Notebook: a nanobody against a DUF4288 domain-containing protein

The target is a bacterial DUF4288 domain-containing protein: MNSYSVRCIFEVPKEHSNKSAFLYEERITIWRAKDIDEAIDKAAEEAEIYADSNSLSYTGLAQAYWMFTKTDLDGVEVFSLMRESGLKTDDYLDAFFSTGNERQKGMDLPEPL

The starting design is a nanobody: QVQLVESGGGLVQAGGSLRLSCAASGRTFNILLTGWFRQAPGKERESVAAIVSKNGSTHYADSVKGRFTISRDNSKNTVYLQMNSLKPEDTAVYYCAALVILDDPYGTIYDYWGQGTQVTVSS

The structures and binding effects described here are computed, not measured, and experiments might show something different.

Step 1 made two mutations, Val52→Ile/Leu102→Gly (numbering runs straight along each chain). Val52, in CDR2, packed against the target's Val78. Leu102, in CDR3, had no lasting contact with the target. The double variant, set against the starting design, was predicted to be a far weaker binder, so the starting design stayed in place. The model could not settle on a placement for either new side chain, so the contacts don't explain the result. One possibility is that glycine left the CDR3 loop too flexible, but the pair was not separated.

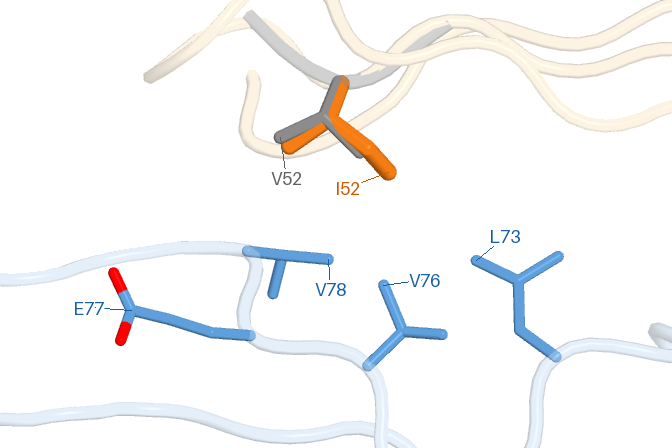
Val52→Ile laid onto the earlier design's pose, with the old side chain in gray, the new one in orange and target residues Leu73, Val76, Glu77 and Val78 in blue. Here and below, any dashes link polar atoms that lie close in one sampled model; some don't hold up in repeat predictions, and the text doesn't count them.

Step 2 tested Leu99→Phe in CDR3. Leu99 had packed on the target's Ile30 and Met67. The predicted effect of this mutation on binding was positive, and Phe99 was carried into the working design. The new ring packed on Met67, Thr69 and Thr71 of the target. Some neighboring contacts disappeared, including a hydrogen bond from the backbone of Gly107 to the target's Arg7. The likely gain is that a broad aromatic ring covers more of this surface than leucine does.

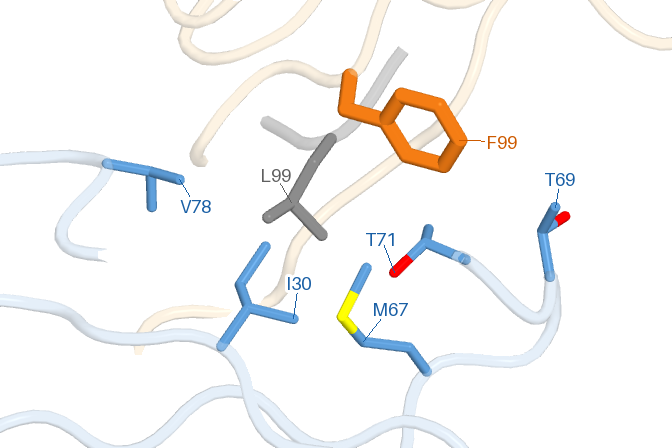
Leu99→Phe beside target residues Ile30, Met67, Thr69, Thr71 and Val78.

Step 3 combined Leu33→Glu in CDR1 with Tyr110→Ser in CDR3. Leu33 packed on the target's Leu73, while Tyr110 had no steady contact in the working design. Together the mutations appeared, in the model, to impair binding severely, and the working design was kept. Neither new residue could be placed with confidence. A negative charge where leucine had met leucine is a plausible cause, though the serine was never tested apart from it.

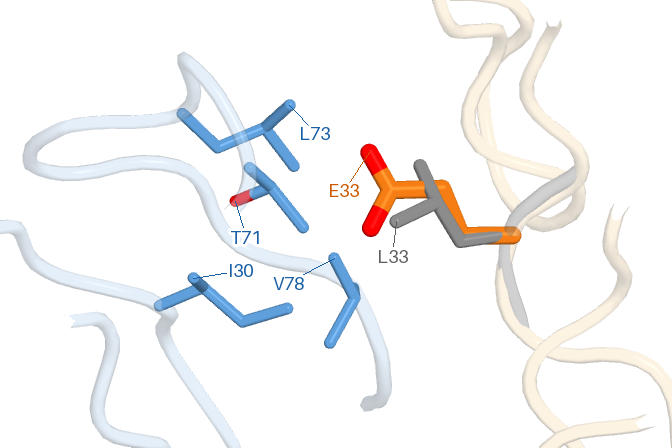
Leu33→Glu laid onto the earlier design's pose, near target residues Ile30, Thr71, Leu73 and Val78.

Step 4 paired Ser57→Pro in CDR2 with Pro105→Phe in CDR3. Ser57 had no steady contact with the target. Pro105 offered a hydrogen bond from its backbone to the target's Arg7. Computed scoring placed the variant far below the working design, which went forward unchanged. No reliable pose emerged for either residue. Adding one proline and removing another both alter how freely the backbone can move, so either change might have disturbed its loop.

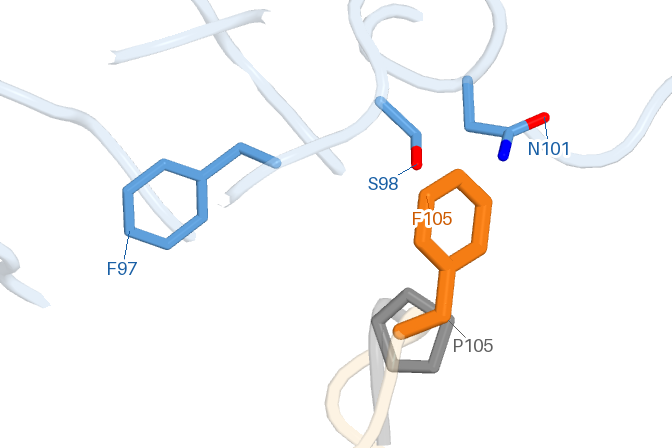
Pro105→Phe laid onto the earlier design's pose, near target residues Phe97, Ser98 and Asn101.

Step 5 joined two CDR3 mutations, Phe99→Tyr/Tyr110→Arg. Phe99 packed on the target's Met67, Thr69 and Thr71, and Tyr110 still had no steady contact. The variant, set against the working design, was predicted to be a weaker binder and was not kept. Tyr99 still packed on Met67, and its side chain formed a hydrogen bond to the backbone of Thr69, but its packing on the two threonines was gone. Arg110 found no steady partner. The new hydrogen bond may not have repaid the lost packing, though the arginine could also have contributed.

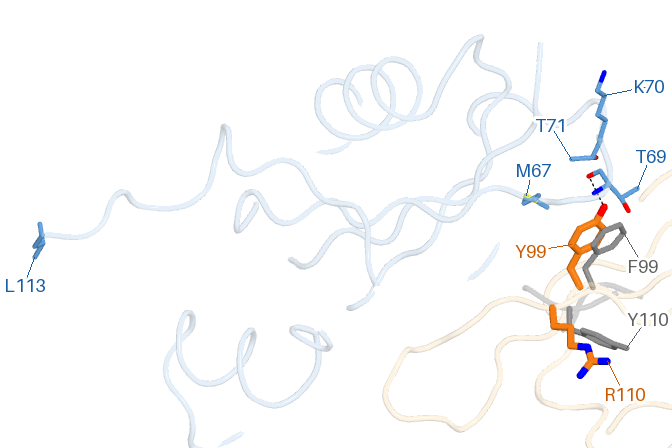
Phe99→Tyr and Tyr110→Arg near target residues Met67, Thr69, Lys70, Thr71 and Leu113.

Step 6 tried Leu32→Phe in CDR1 along with Pro105→Phe in CDR3. Leu32 packed on the target's Val78 and Phe79, and Pro105 again supplied its backbone hydrogen bond to Arg7. The predicted effect of the pair on binding was strongly negative, so the working design did not change. Neither phenylalanine had a trustworthy position. The larger ring at 32 may not fit where leucine did, but Pro105→Phe had also been part of step 4's poor result, and neither step isolated it.

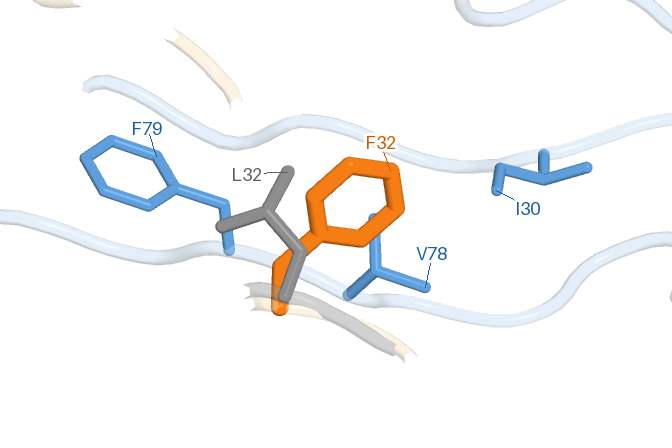
Leu32→Phe laid onto the earlier design's pose, near target residues Ile30, Val78 and Phe79.

Step 7 combined Leu32→Gln in CDR1 with Asp111→Tyr in CDR3. Leu32 was packing on the target's Val78 and Phe79, and the side chain of Asp111 hydrogen-bonded to Thr69. The pair appeared to impair binding in the prediction, and the working design was retained. Gln32 made only glancing contact with Val78 and Phe79. Tyr111 packed on Met67, Phe68 and Thr69, and its side chain hydrogen-bonded to the backbone of Phe68. A polar amide is a poor match for a greasy patch, which may be why the extra contacts at 111 did not rescue the variant.

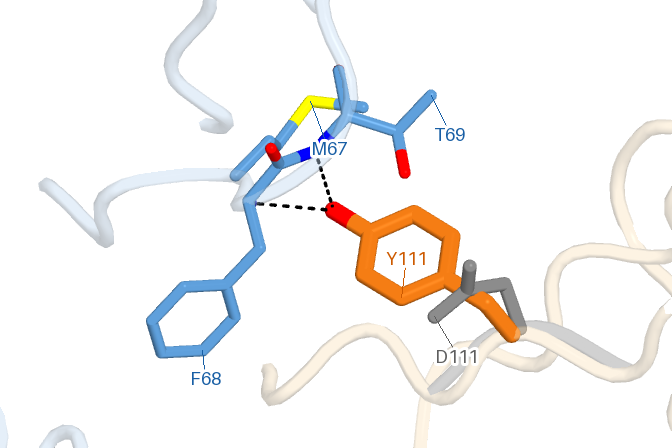
Asp111→Tyr beside target residues Met67, Phe68 and Thr69.

Step 8 changed only Ile101→Leu in CDR3. Ile101 packed on the target's Ile28. Computed scoring placed this mutation above the working design, and Leu101 was carried forward with Phe99. Leucine kept the contact with Ile28 and added one with Phe79. The two side chains are equally greasy and the same size, so the benefit probably comes from leucine's different shape, which lets it touch both residues.

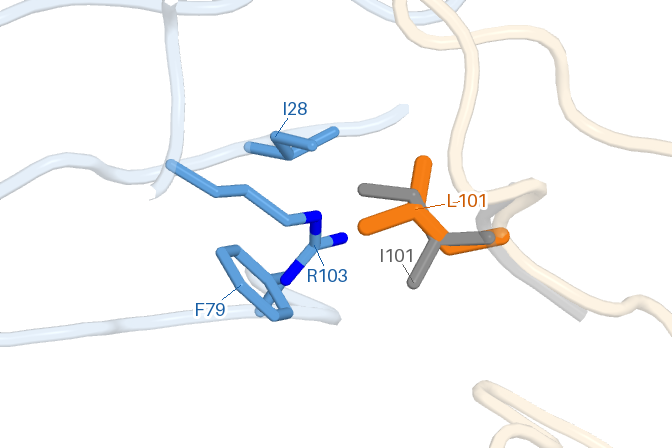
Ile101→Leu near target residues Ile28, Phe79 and Arg103.

Step 9 made Phe99→Tyr/Leu101→Trp, both in CDR3. Phe99 covered the target's Met67, Thr69 and Thr71, while Leu101 packed on Ile28 and Phe79. The double variant, set against the working design, was predicted to be a far weaker binder and was dropped. The model gave no dependable placement for either side chain. Tryptophan may simply be too bulky for the space leucine filled, but the tyrosine was changed at the same time.

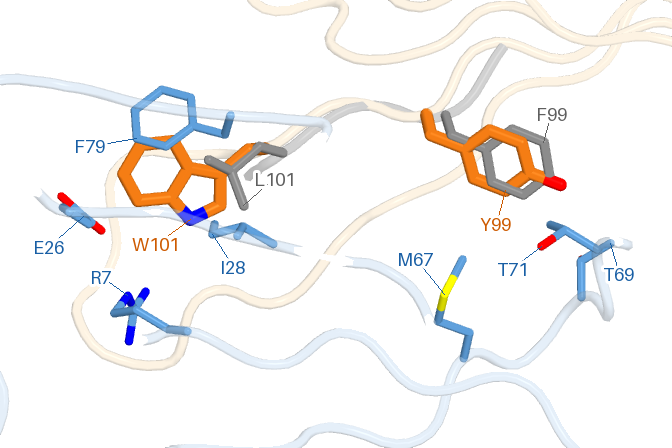
Phe99→Tyr and Leu101→Trp near target residues Arg7, Glu26, Ile28, Met67, Thr69, Thr71 and Phe79.

Step 10 returned position 101 to its original residue, Leu101→Ile, and added Tyr106→Lys, also in CDR3. Leu101 packed on the target's Ile28 and Phe79, and Tyr106 packed on the target's Leu109. The predicted effect on binding was negative, and the working design stood. Ile101 only grazed Ile28 and lost Phe79. Lys106 formed a hydrogen bond from its backbone to Tyr65. The thinner contact at 101 agrees with step 8, although the lysine's share of the loss is unknown.

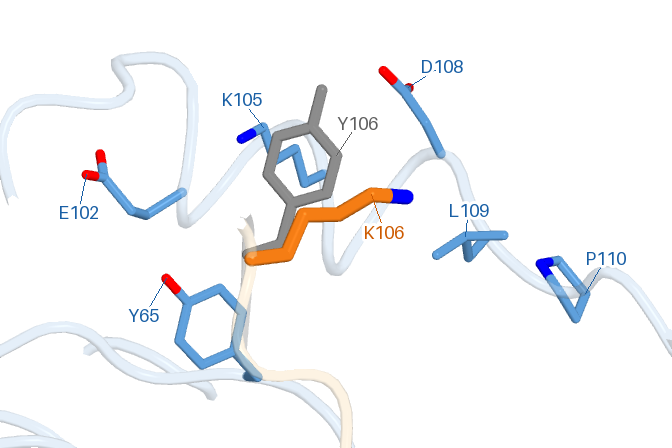
Tyr106→Lys near target residues Tyr65, Glu102, Lys105, Asp108, Leu109 and Pro110.

Step 11 tested Asp111→Phe alone in CDR3. The aspartate's side chain hydrogen-bonded to the target's Thr69. The mutation appeared to impair binding badly in the prediction, and Asp111 was kept. Phe111 packed on Thr69 instead, while Phe99 lost its own packing there. A greasy ring cannot replace the aspartate's hydrogen bond, which probably accounts for part of the loss.

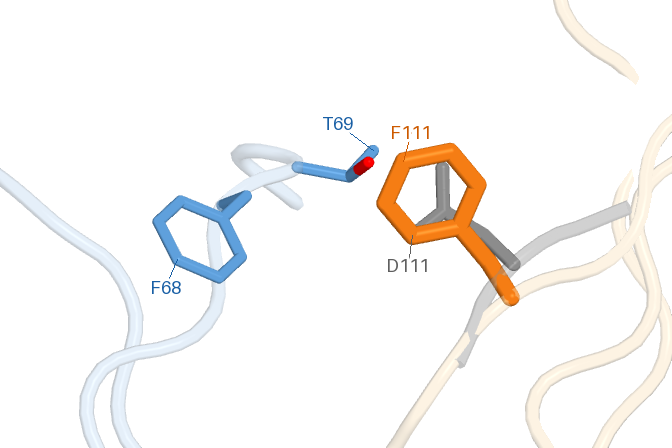
Asp111→Phe beside target residues Phe68 and Thr69.

Step 12 tested Gly107→Lys in CDR3. Gly107 had only slight contact with the target's Ser5, Arg7 and Tyr65. Computed scoring placed the variant below the working design, so the glycine remained. Lys107 packed against Arg7. Both side chains carry positive charge, and their repulsion is a likely reason for the drop.

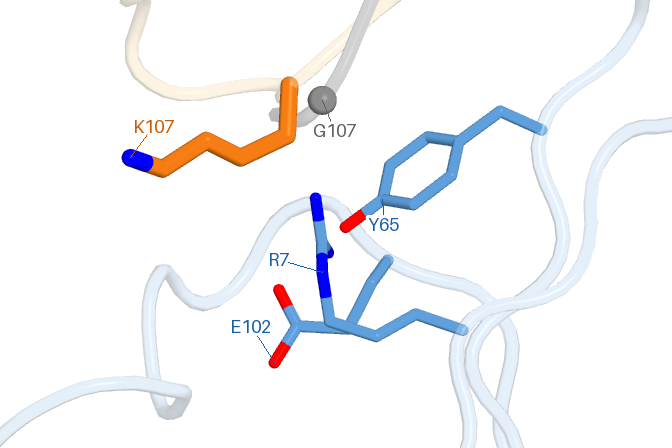
Gly107→Lys near target residues Arg7, Tyr65 and Glu102.

Step 13 returned to CDR1 with Leu32→Tyr as the only mutation. Leu32 was packing on the target's Val78 and Phe79. The variant, set against the working design, was predicted to be a far weaker binder, and Leu32 stayed. Tyr32 had no confident placement. Its bulk, its polar hydroxyl group or both may be unsuited to this greasy spot.

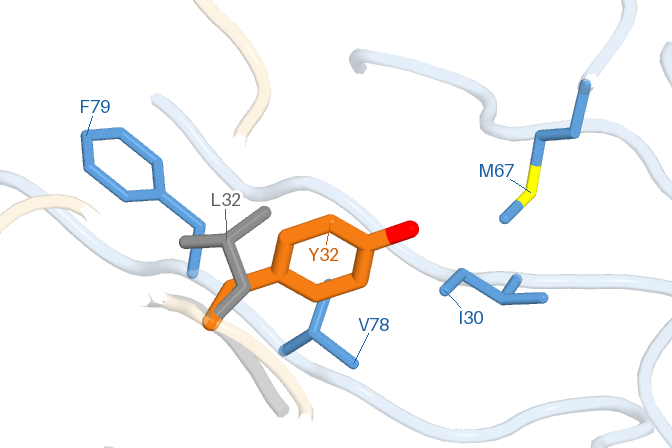
Leu32→Tyr laid onto the earlier design's pose, near target residues Ile30, Met67, Val78 and Phe79.

Step 14 tested Phe99→Pro in CDR3, at the position whose ring packed on the target's Met67, Thr69 and Thr71. The predicted effect on binding was strongly negative, and Phe99 was kept. The model found no reliable pose for Pro99. Proline lacks the aromatic ring and stiffens the backbone, and either could explain the loss.

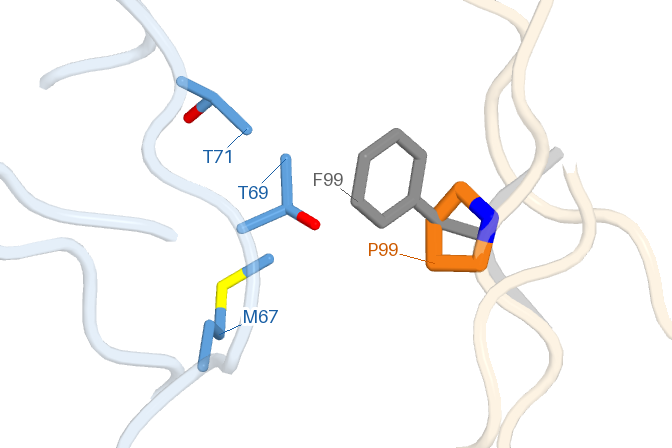
Phe99→Pro laid onto the earlier design's pose, near target residues Met67, Thr69 and Thr71.

Step 15 tested Leu32→Val in CDR1, again where leucine met the target's Val78 and Phe79. In the prediction, the mutation appeared to have almost no effect on binding, and the working design kept its leucine. Val32 packed on the same two residues. Lys54 gained a hydrogen bond to the target's Ser80, and the backbone of Pro105 gained one to Arg7. Valine is smaller but still greasy, which probably explains why it was tolerated.

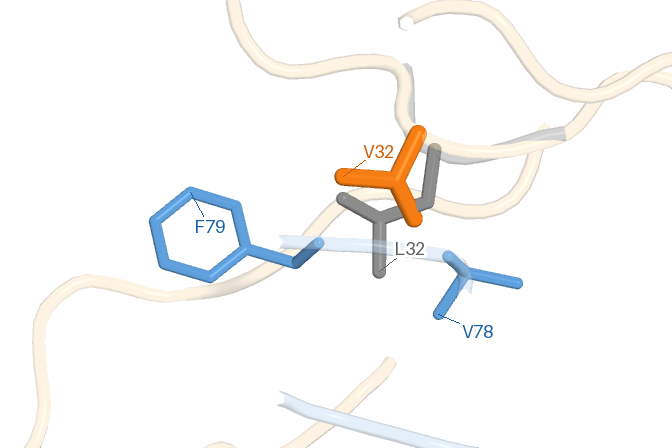
Leu32→Val beside target residues Val78 and Phe79.

Step 16 combined Val52→Ile in CDR2 with Tyr106→Ser in CDR3. Val52 packed on the target's Val78, and Tyr106 on its Leu109. Computed scoring placed the pair above the working design, and both mutations were carried forward. Ile52 packed on Val76 as well as Val78, while Ser106 only skimmed Arg7 and Tyr65. Isoleucine's extra carbon probably helped it reach Val76, but the two mutations were not separated. Since Val52→Ile was also in step 1's poor pair, Leu102→Gly becomes the likelier culprit there.

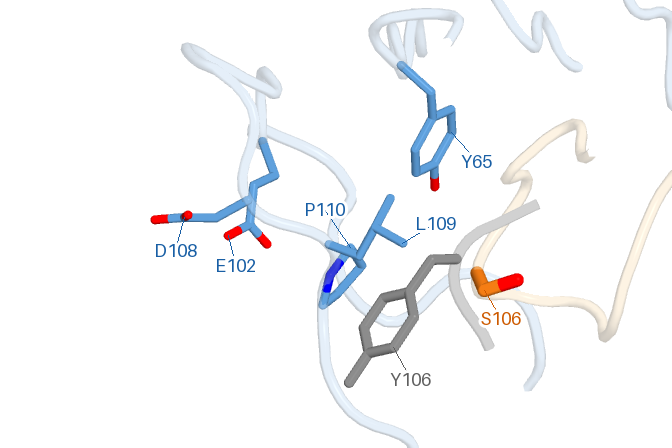
Tyr106→Ser near target residues Tyr65, Glu102, Asp108, Leu109 and Pro110.

Step 17 made Phe99→Leu/Leu101→Ile, restoring both CDR3 positions to their starting residues. Phe99 packed on the target's Met67, Thr69 and Thr71, and Leu101 on Ile28 and Phe79. The variant, set against the working design, was predicted to be a far weaker binder and was not kept. Leu99 held only Met67, Ile101 held only Ile28, and Leu33 lost Leu73. The reduced greasy contact is the probable reason, in line with steps 2 and 8.

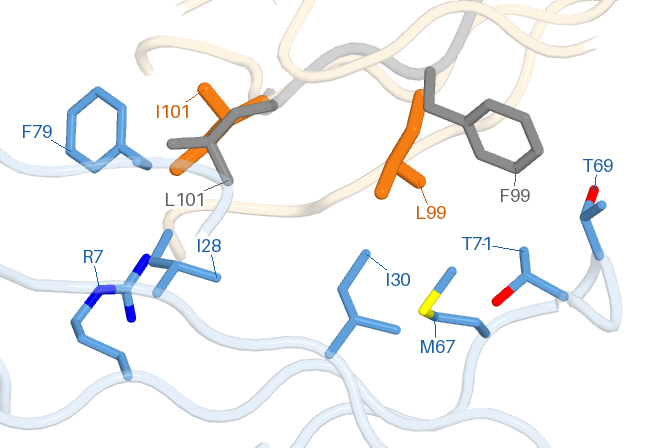
Phe99→Leu and Leu101→Ile near target residues Arg7, Ile28, Ile30, Met67, Thr69, Thr71 and Phe79.

The best design overall was the one from step 16, carrying Val52→Ile, Leu99→Phe, Ile101→Leu and Tyr106→Ser. It was predicted to bind far more strongly than the starting design: QVQLVESGGGLVQAGGSLRLSCAASGRTFNILLTGWFRQAPGKERESVAAIISKNGSTHYADSVKGRFTISRDNSKNTVYLQMNSLKPEDTAVYYCAAFVLLDDPSGTIYDYWGQGTQVTVSS

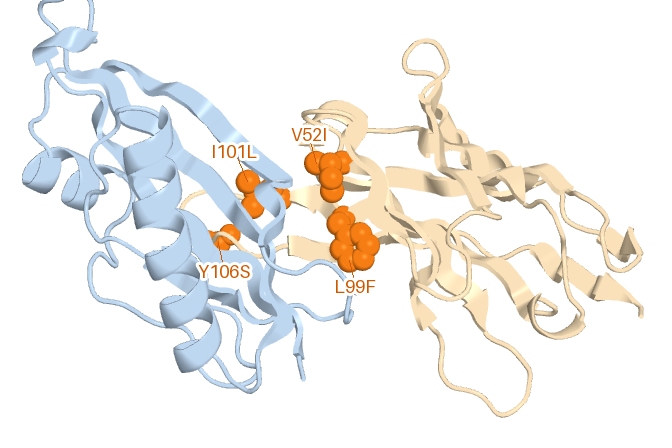
The whole final complex, with the target in pale blue, the binder in pale orange and the side chains that differ from the start as orange spheres.

Taken together, the predictions favor a binder that lays greasy side chains along the target's strands and nearby loop, with a few well-placed polar contacts. Position 99 wants phenylalanine over Met67, Thr69 and Thr71. Leucine was weaker and proline much weaker, while tyrosine appeared only in poor pairs. Position 101 wants leucine, which reaches both Ile28 and Phe79. Position 32 wants a modest aliphatic residue, leucine or valine, against Val78 and Phe79. Tyrosine failed there alone, and phenylalanine and glutamine failed in company. Isoleucine at 52 looks favorable against Val76 and Val78, though its gain came alongside serine at 106.

Among the polar positions, Asp111 should keep its hydrogen bond to Thr69, since phenylalanine was much worse there and tyrosine did poorly in a pair. Lys54 forms a salt bridge with Glu77 and was never varied, so its value is only inferred. Near Arg7, added positive charge is best avoided, as lysine at 107 suggested. Leu33, which packs on Leu73 and Val78, is probably best left greasy. Changes at 57, 102, 105 and 110 occurred only in losing pairs, so caution there is sensible but unproven.